# Reshaping a nanobody against an Acinetobacter DUF7710 protein

The target is a DUF7710 domain-containing protein from Acinetobacter.

Target sequence: MNKNVYIFQGERAIFSSAVFSNIVQATEWIEKNNLSGILTEYILDYPVYDWAVDQGYFKPKSEIDCSSQFIGRFSSAYQKHWHYIDGKIEQE

Starting nanobody, numbered sequentially rather than by an antibody scheme: DVQLVESGGGLVNPGGSLRLSCAASGRTSGIYAMGWFRQAPGKEREFVVAIDWFGRTDDAVSLEGRFTISRDNAKNTVYLQINSLRPEDTAVYYCASLSFGVGDGYYDPEYYDYWGQGTLVTVSS

The two are predicted to dock like this:
């Protein structure tokens, strides 16, 4: 059974700085430390490229779009994600 | 689904500065990155600079850092600051958005899903 995890990457960071199994814990940590960055939901054991293709959010058009470099670097805005600025979620 | 509207273009003297704006509307939650491109008459569309949702920026090396992208807190508007303008910067400037990222390749216009109509920048000679 696949489980969701929540990964935080700070603004301009090279690496993600936290992984949480619980969105409430993630939100509390971000707010407590006044963090800026993006919290993103991932499905455990389900690579983002494969998910995006399966869901129809990405349609490969060439061999480059199926290359190892492309697949290994792929991320998608269609994953559930939350933008934070100074510990507060951005509102529309 | 996403609409992009550029503004701020006009006539500027050499050495001057100009700030362009691009307002995004519609399904903005699907925007991973936004970029600026330009097209001079008779030339191919050229990458200028991009910013992604992590705040990372990337710019064309040939432009020597004269072009800076920024994003406001609402994240629905990006800005292009153009400094030390030269006559060769005369072009129509286009804002564009894309829904995915692969760490690089933001210079490739074929990856961008939505485009604005463009705003003309003219640098007098």
């Amino acid at each position: 059974m696949n489980k969701n995890v929540y990964i935080f990457q700070g603004e301009r960071a090279i690496f993600s700085s936290a992984v949480f199994s619980n969105i409430v814990q993630a939100t509390e940590w971000i707010e407590k430390n006044n963090l800026s960055g993006i919290l993103t939901e991932y499905i455990l054991d389900y690579p983002v490229y494969d998910w995006a293709v399966d869901q129809g959010y990405f349609k490969p058009k060439s061999e480059i779009d199926c290359s190892s470099q492309f697949i290994g670097r792929f991320s998608s805005a269609y994953q559930k994600h939350w933008h934070y600025i100074d510990g507060k979620i951005e509102q529309e | 689904d996403v609409q992009l509207v550029e503004s701020g273009g006009g006539l500027v003297n050499p050495g001057g500065s100009l700030r362009l704006s691009c307002a995004a509307s519609g399904r903005t939650s699907g925007i991973y990155a936004m970029g600026w491109f330009r097209q001079a008459p008779g030339k191919e569309r050229e990458f200028v600079v991009a910013i992604d949702w992590f705040g990372r920026t990337d710019d064309a090396v040939s432009l020597e850092g004269r072009f800076t992208i920024s994003r406001d807190n609402a994240k629905n508007t990006v800005y292009l600051q153009i400094n030390s303008l030269r006559p060769e910067d005369t072009a129509v400037y286009y804002c564009a958005s894309l829904s995915f990222g692969v760490g690089d390749g933001y210079y490739d216009p074929e990856y961008y899903d939505y485009w604005g109509q463009g705003t003309l920048v003219t640098v007098s000679s």

All structures and effects described here come from computation, not experiment.

## Mutant 1: R27→V and W53→Q

The binder's R27 in CDR1 rests against target Y78, while W53 in CDR2 covers target I38, H81 and H83.

The pair is predicted to be harmless, and the starting design remains the baseline. V27 makes no lasting contact. Q53 gives up I38 but stays against H83 and hydrogen-bonds to H81, which may offset the missing ring.

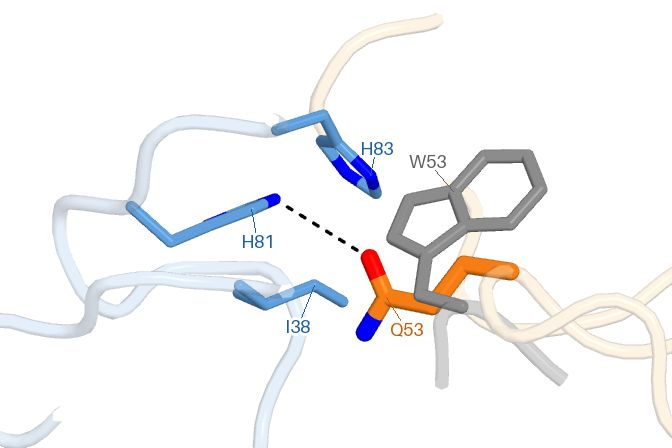
W53→Q beside target I38, H81 and H83, with the old side chain gray, the new one orange and target residues blue. Throughout, dashed lines are the polar contacts of just the one model drawn; the discussion ignores those that don't recur across predictions.

## Mutant 2: G30→H and R56→L

G30 in CDR1 only grazes target A77 and Y78, and R56 in CDR2 has no stable partner.

The calculation strongly favors this mutant, which becomes the baseline. H30 lies against target Y78 and L56 against target R12, plausibly adding buried surface. The binder's framework residues R71 and K75 gain salt bridges to target E11, and its S29 gains a backbone hydrogen bond with target H81, though CDR3 loses some packing. Neither mutation can be credited alone.

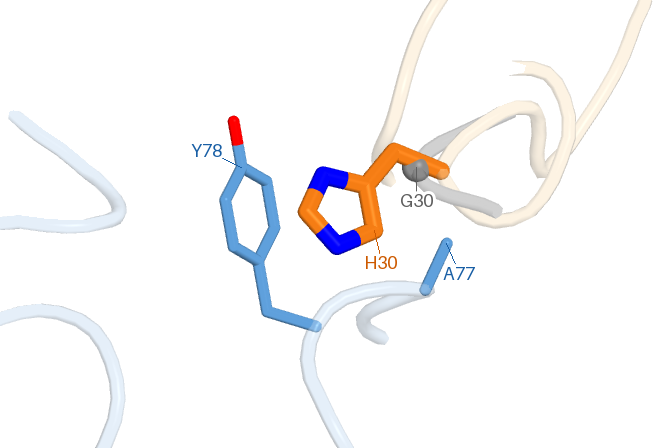
G30→H near target A77 and Y78.

## Mutant 3: S29→A and I31→F

In CDR1, S29 has its backbone bond with target H81 and touches E92, while I31 brushes target A77.

These changes are expected to reduce affinity and are dropped. A29 loses the bond, and F31 finds no more contact than isoleucine did. CDR2 also lets go of target Q9 and R12, so the cost may extend beyond the mutated loop.

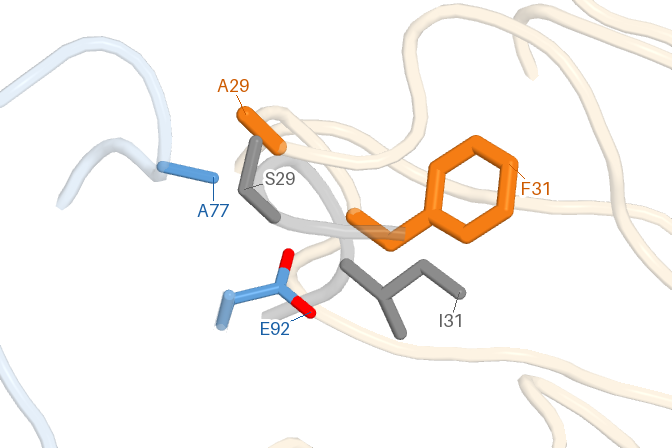
S29→A and I31→F with target A77 and E92.

## Mutant 4: W53→H and G101→N

W53 spans target I38, A77, H81 and H83. G101 in CDR3 forms a backbone-to-backbone hydrogen bond with target S75.

By the model, this mutant is far less likely to bind, and the baseline stands. No reliable complex emerges, leaving the cause open. Glycine permits backbone shapes that other residues resist, which could matter at 101.

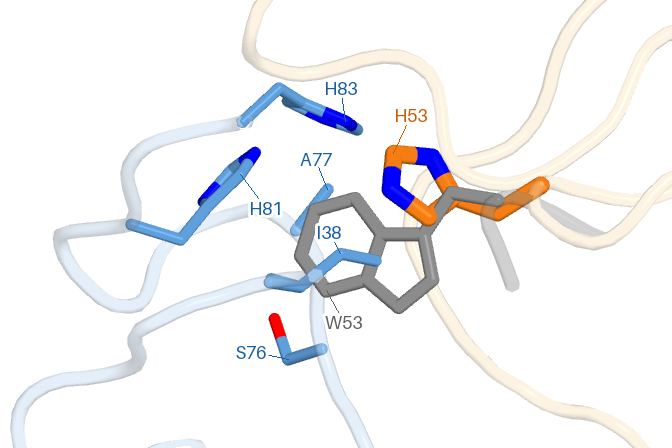
W53→H near target I38, A77, H81 and H83.

## Mutant 5: Y32→I and S99→R

Y32 in CDR1 leans on target S75. S99 in CDR3 pairs its backbone with target A77 and touches Y78.

The combination is predicted to be very harmful and is discarded. Again the model cannot place the binder confidently. Losing the aromatic ring or crowding the backbone pairing with arginine could be responsible.

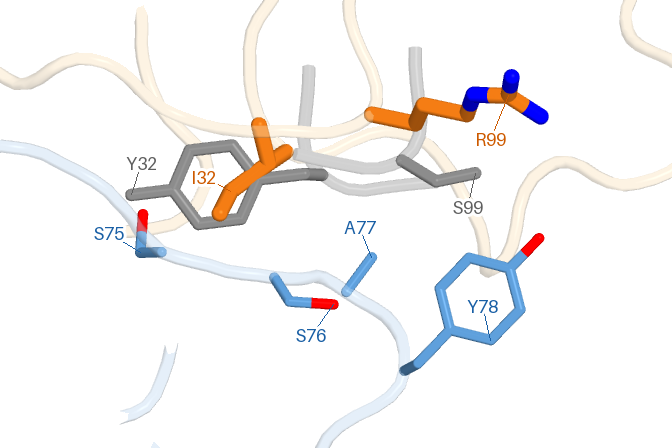
S99→R and Y32→I by target S75, S76, A77 and Y78.

## Mutant 6: S99→R and F100→Y

Next to S99 and its bond to target A77, the binder's F100 nestles among target Y57, F58, F74, S76 and Y78.

Binding is predicted to weaken sharply, so the baseline is unchanged. Yet R99 keeps the backbone bond and adds a hydrogen bond to Y78, while Y100 bonds to the backbone of Y57. These contacts do not explain the decline, although arginine at 99 is shared with mutant 5.

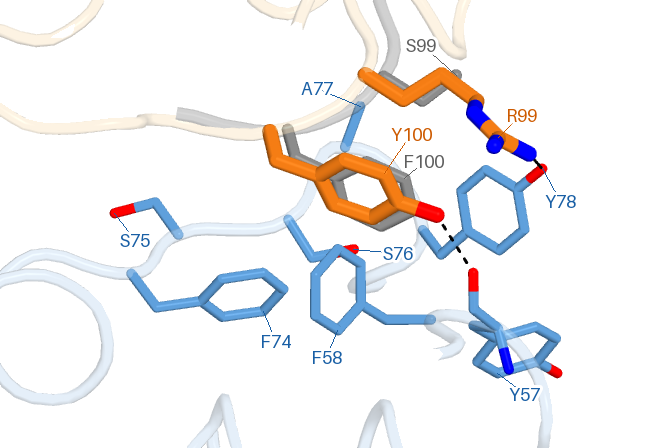
F100→Y and S99→R with target Y57, F58, F74, A77 and Y78.

## Mutant 7: S99→H and G101→T

S99 and G101 hold CDR3 to the main chain of target A77 and S75, respectively.

This pair is heavily disfavored by the calculation and is set aside. Both backbone bonds survive, and T101 even bonds to the backbone of target R73. However, the binder's Y32 leaves target S75, and its F54 leaves target Q9 and R12. Larger side chains here may fit only at the other loops' expense.

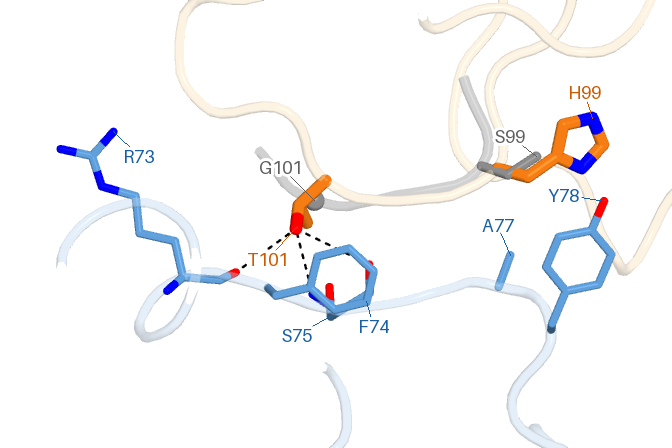
S99→H and G101→T along target R73, S75, A77 and Y78.

## Mutant 8: S99→T and F100→N

S99 contacts target A77 and Y78, and F100 sits in the aromatic patch of target Y57, F58 and F74.

Expected affinity hardly moves, and the baseline stays. T99 preserves serine's contacts, probably because it is also small. N100 trades some packing for hydrogen bonds to target S76 and the Y57 backbone, suggesting that this patch accepts an amide.

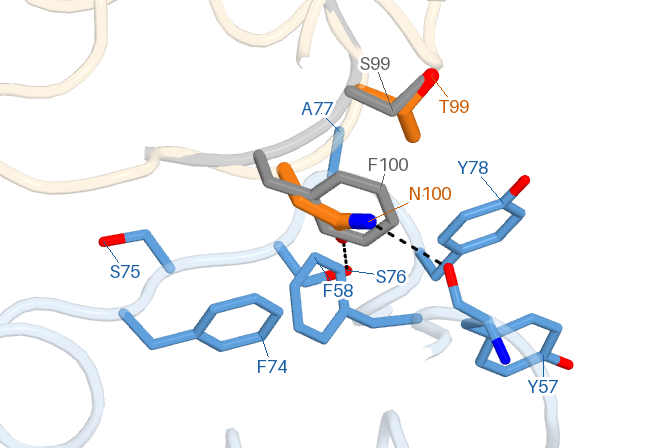
F100→N and S99→T with target Y57, F74, S76, A77 and Y78.

## Mutant 9: G101→T and E110→D

G101 pairs with target S75, and E110, further along CDR3, has a backbone hydrogen bond with target K61.

The model finds binding much less likely, and neither mutation is kept. There is no trustworthy structure to inspect. Shortening glutamate is a conservative change, so suspicion leans toward T101, also present in mutant 7.

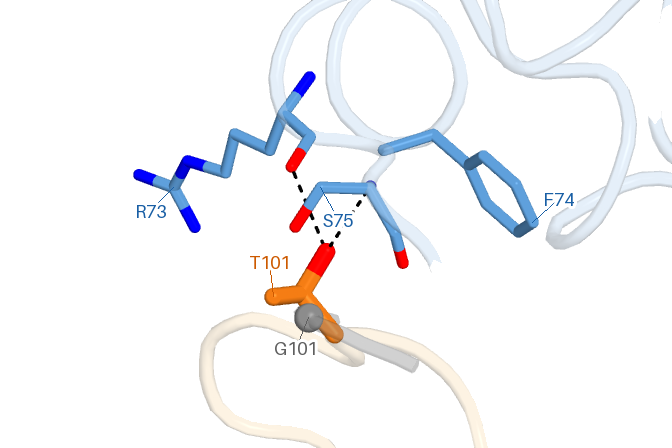
G101→T beside target R73, F74 and S75.

## Mutant 10: S29→R and L56→R

The binder's S29 contacts target H81 and E92, and its L56 lies against target R12.

The calculation is indifferent, so the baseline holds. R29 retains the H81 bond and forms a salt bridge with E92, while R56 still touches R12. Exposed salt bridges often gain little over contact with water, though the two changes might also cancel.

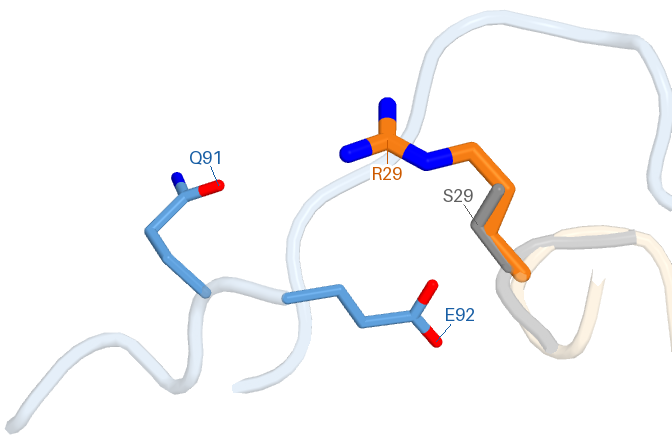
S29→R near target Q91 and E92.

## Mutant 11: W53→L and F100→N

W53 reaches from target I38 to H81 and H83, while F100 occupies the patch around target F58 and F74.

Together the mutations are predicted to be harmful, and they go no further. N100 makes the same hydrogen bonds as in mutant 8, but L53 retains only I38, and binder K75 loses its salt bridge with target E11. Leaving the histidines without a partner is a plausible cost, since Q53 still engaged them.

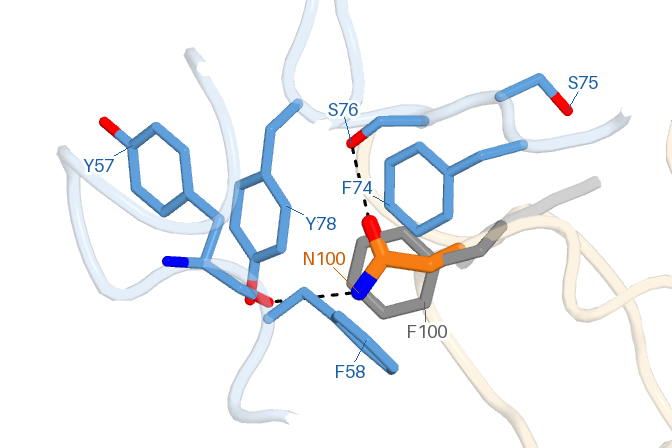
F100→N among target Y57, F58, F74 and S76.

## Mutant 12: I31→L and G55→T

I31 skims target A77, and G55 in CDR2 has only glancing contact with target E11 and R12.

Lower affinity is expected, so the baseline is retained. Neither new side chain gains a hold. The binder shifts, pulling its W53 off target I38 and A77 and breaking its S29 bond with target H81. Even peripheral residues may help position their neighbors.

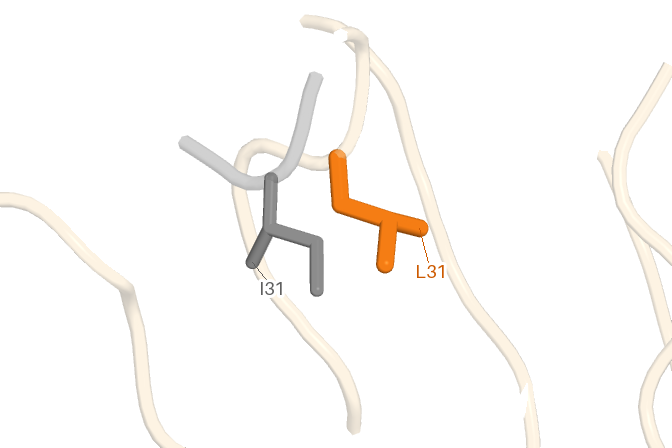
I31→L, with no target residue close enough to draw.

## Mutant 13: G55→R and F100→W

G55 sits at the fringe of target E11 and R12, and F100 lies against the target's aromatic patch.

This mutant is predicted to be neutral and is not adopted. R55 finds no steady partner, while W100 meets target F58, F70 and F74. As the binder shifts, its V102 gains target R73 and F74, but CDR2 loses target Q9 and R12. The gains and losses seem to balance.

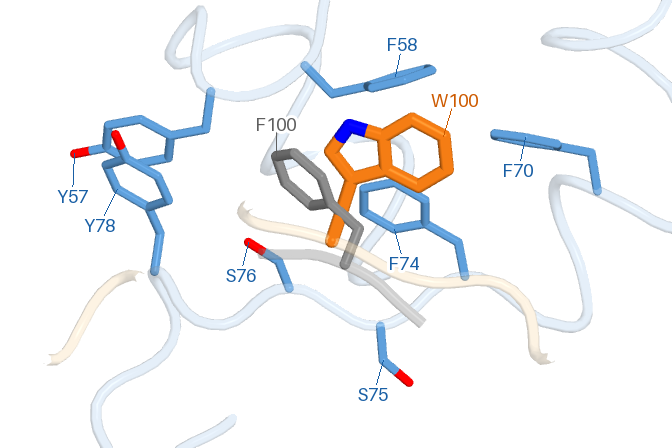
F100→W with target F58, F70 and F74.

## Mutant 14: G101→Y and E110→Q

G101 and E110 make backbone hydrogen bonds with target S75 and K61, respectively.

The calculation strongly disfavors the pair, leaving the baseline in place. Both bonds persist, and Y101 reaches target R73. But binder F54 loses target Q9 and R12, as in mutant 7, and binder S29 loses target H81. A side chain at 101 may disturb how the whole nanobody sits.

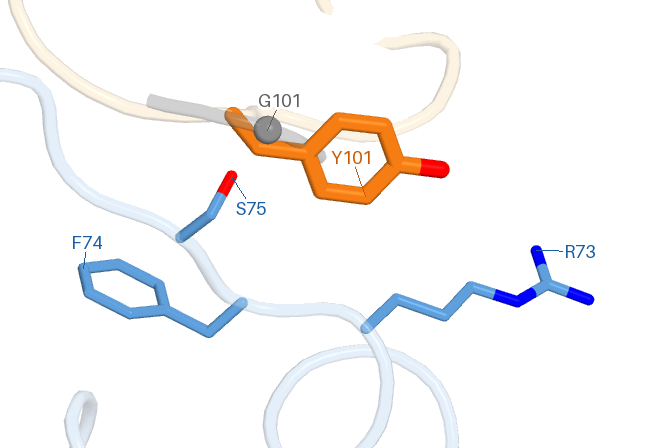
G101→Y beside target R73, F74 and S75.

## Mutant 15: G55→F and G101→L

Of these two binder glycines, G55 grazes target E11 and R12, and G101 bonds to target S75.

A large drop in affinity is predicted, and both glycines stay. L101 keeps its backbone bond and F55 reaches target I38, but the binder moves and its W53 loses target I38, A77 and H81. The added bulk appears to displace existing contacts.

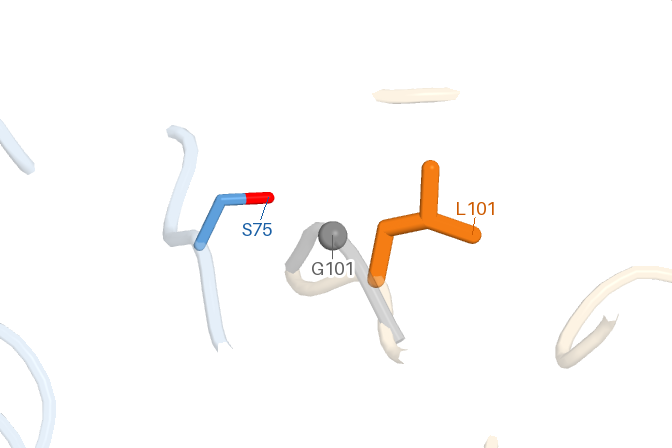
G101→L next to target S75.

## Mutant 16: H30→F and G101→D

The binder's H30 rests on target Y78, while G101 lies along the backbone of target S75.

This mutant is predicted to be severely harmful and is left behind. The model settles on no convincing arrangement. Replacing G101 is the likelier cause given the earlier mutants, although it always changes alongside another residue.

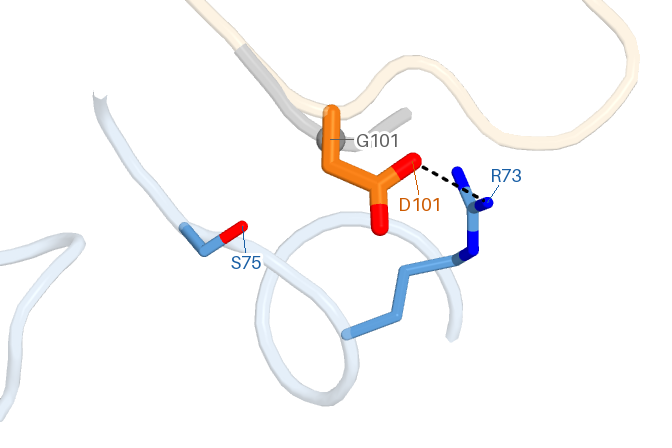
G101→D near target R73 and S75.

## Mutant 17: L56→Y and F100→V

L56 touches target R12, and F100 contacts target Y57, F58, F74, S76 and Y78.

The changes are expected to reduce affinity substantially, so the baseline carries on. Y56 swaps R12 for a hydrogen bond to the backbone of target A13, and binder K75 loses target E11. V100 no longer reaches Y57 or Y78 and, unlike asparagine, has no polar group to compensate, which may contribute.

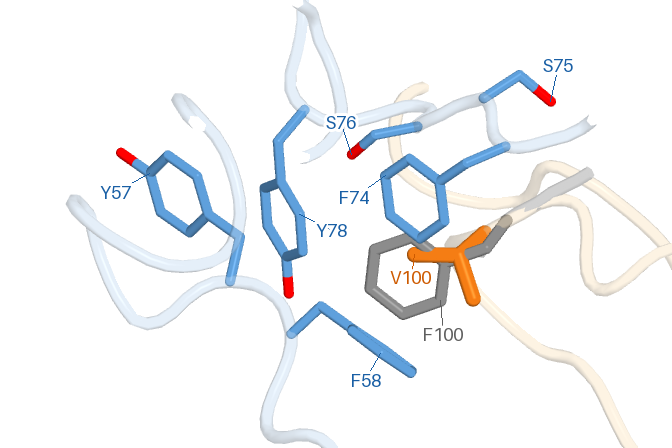
F100→V with target Y57, F58, F74 and S76.

## Mutant 18: L98→A and F100→Q

L98 in CDR3 has no persistent target contact, whereas F100 sits against target Y57, F58 and F74.

The pair is predicted to strengthen binding and becomes the new baseline. Q100 hydrogen-bonds to target S76 and the Y57 backbone while still lying against F58 and F74, so it seems to suit both the polar and greasy parts of the patch. Binder Y32 gains a hydrogen bond to target S75, though binder K75 and E110 lose their bonds. A98 stays off the target but could help indirectly.

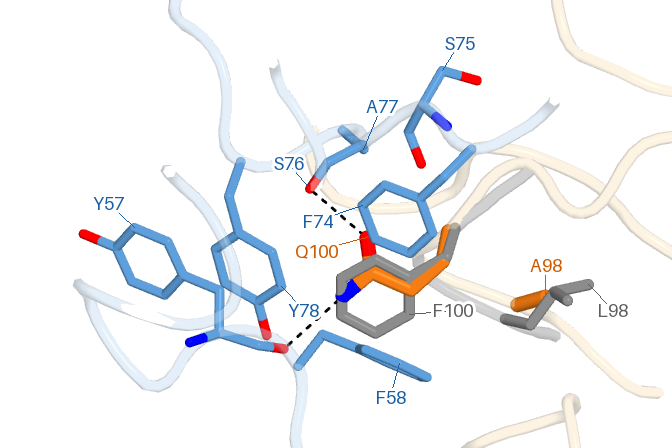
F100→Q and L98→A with target Y57, F58, F74 and S76.

## Mutant 19: F54→Y and G105→Y

F54 in CDR2 contacts target Q9 and I38 and pairs its backbone with R12. G105 in CDR3 just brushes target R73.

These mutations are expected to enhance affinity, and both are kept. Y54 reproduces phenylalanine's contacts, while Y105 settles against target I64 and F70 and hydrogen-bonds to Q69. That added surface is the likelier source of the gain, though neither mutation is tested alone.

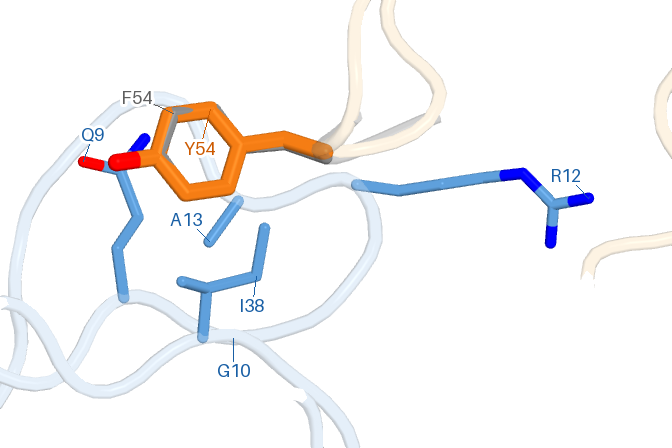
F54→Y near target Q9, R12 and I38.

## What the predictions favor

Mutant 19 is the best design, predicted to bind far better than the starting nanobody. It carries G30→H, F54→Y, R56→L, L98→A, F100→Q and G105→Y.

Final sequence: DVQLVESGGGLVNPGGSLRLSCAASGRTSHIYAMGWFRQAPGKEREFVVAIDWYGLTDDAVSLEGRFTISRDNAKNTVYLQINSLRPEDTAVYYCASASQGVGDYYYDPEYYDYWGQGTLVTVSS

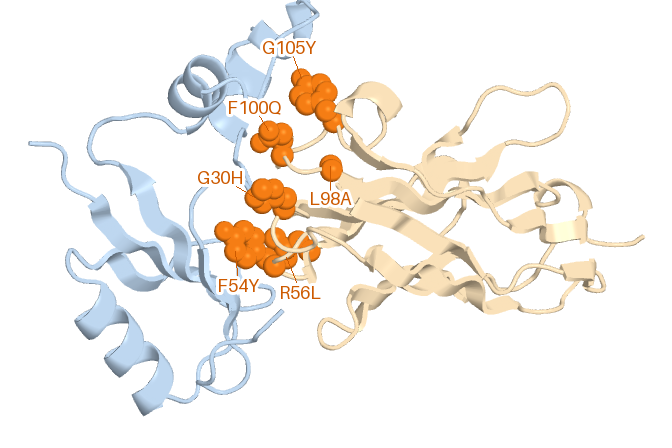
The final complex, with the target pale blue, the binder pale orange and side chains that differ from the start as orange spheres.

The predicted interface centers on CDR3 pairing with the backbone of target S75 and A77. The calculations favor glycine at binder position 101 and a small serine or threonine at 99. Between them, glutamine suits position 100, combining packing with hydrogen bonds to target Y57 and S76.

Around this core, the favored design uses rings: H30 on target Y78, Y32 on target S75 to A77, W53 and Y54 around target I38, and Y105 and Y111 on the target helix bearing F70. Binder L56 covers target R12, while binder R71 and D104 supply opposite charges to target E11 and R73.

The predictions argue against any side chain at binder position 101, bulk at 99, and leucine at 53 that abandons the target's histidines. Changes at 31 and 55 show no benefit. Because every mutant combines two changes, these preferences are inferences, but a recurring warning is that a new local contact can coincide with lost ones in another loop.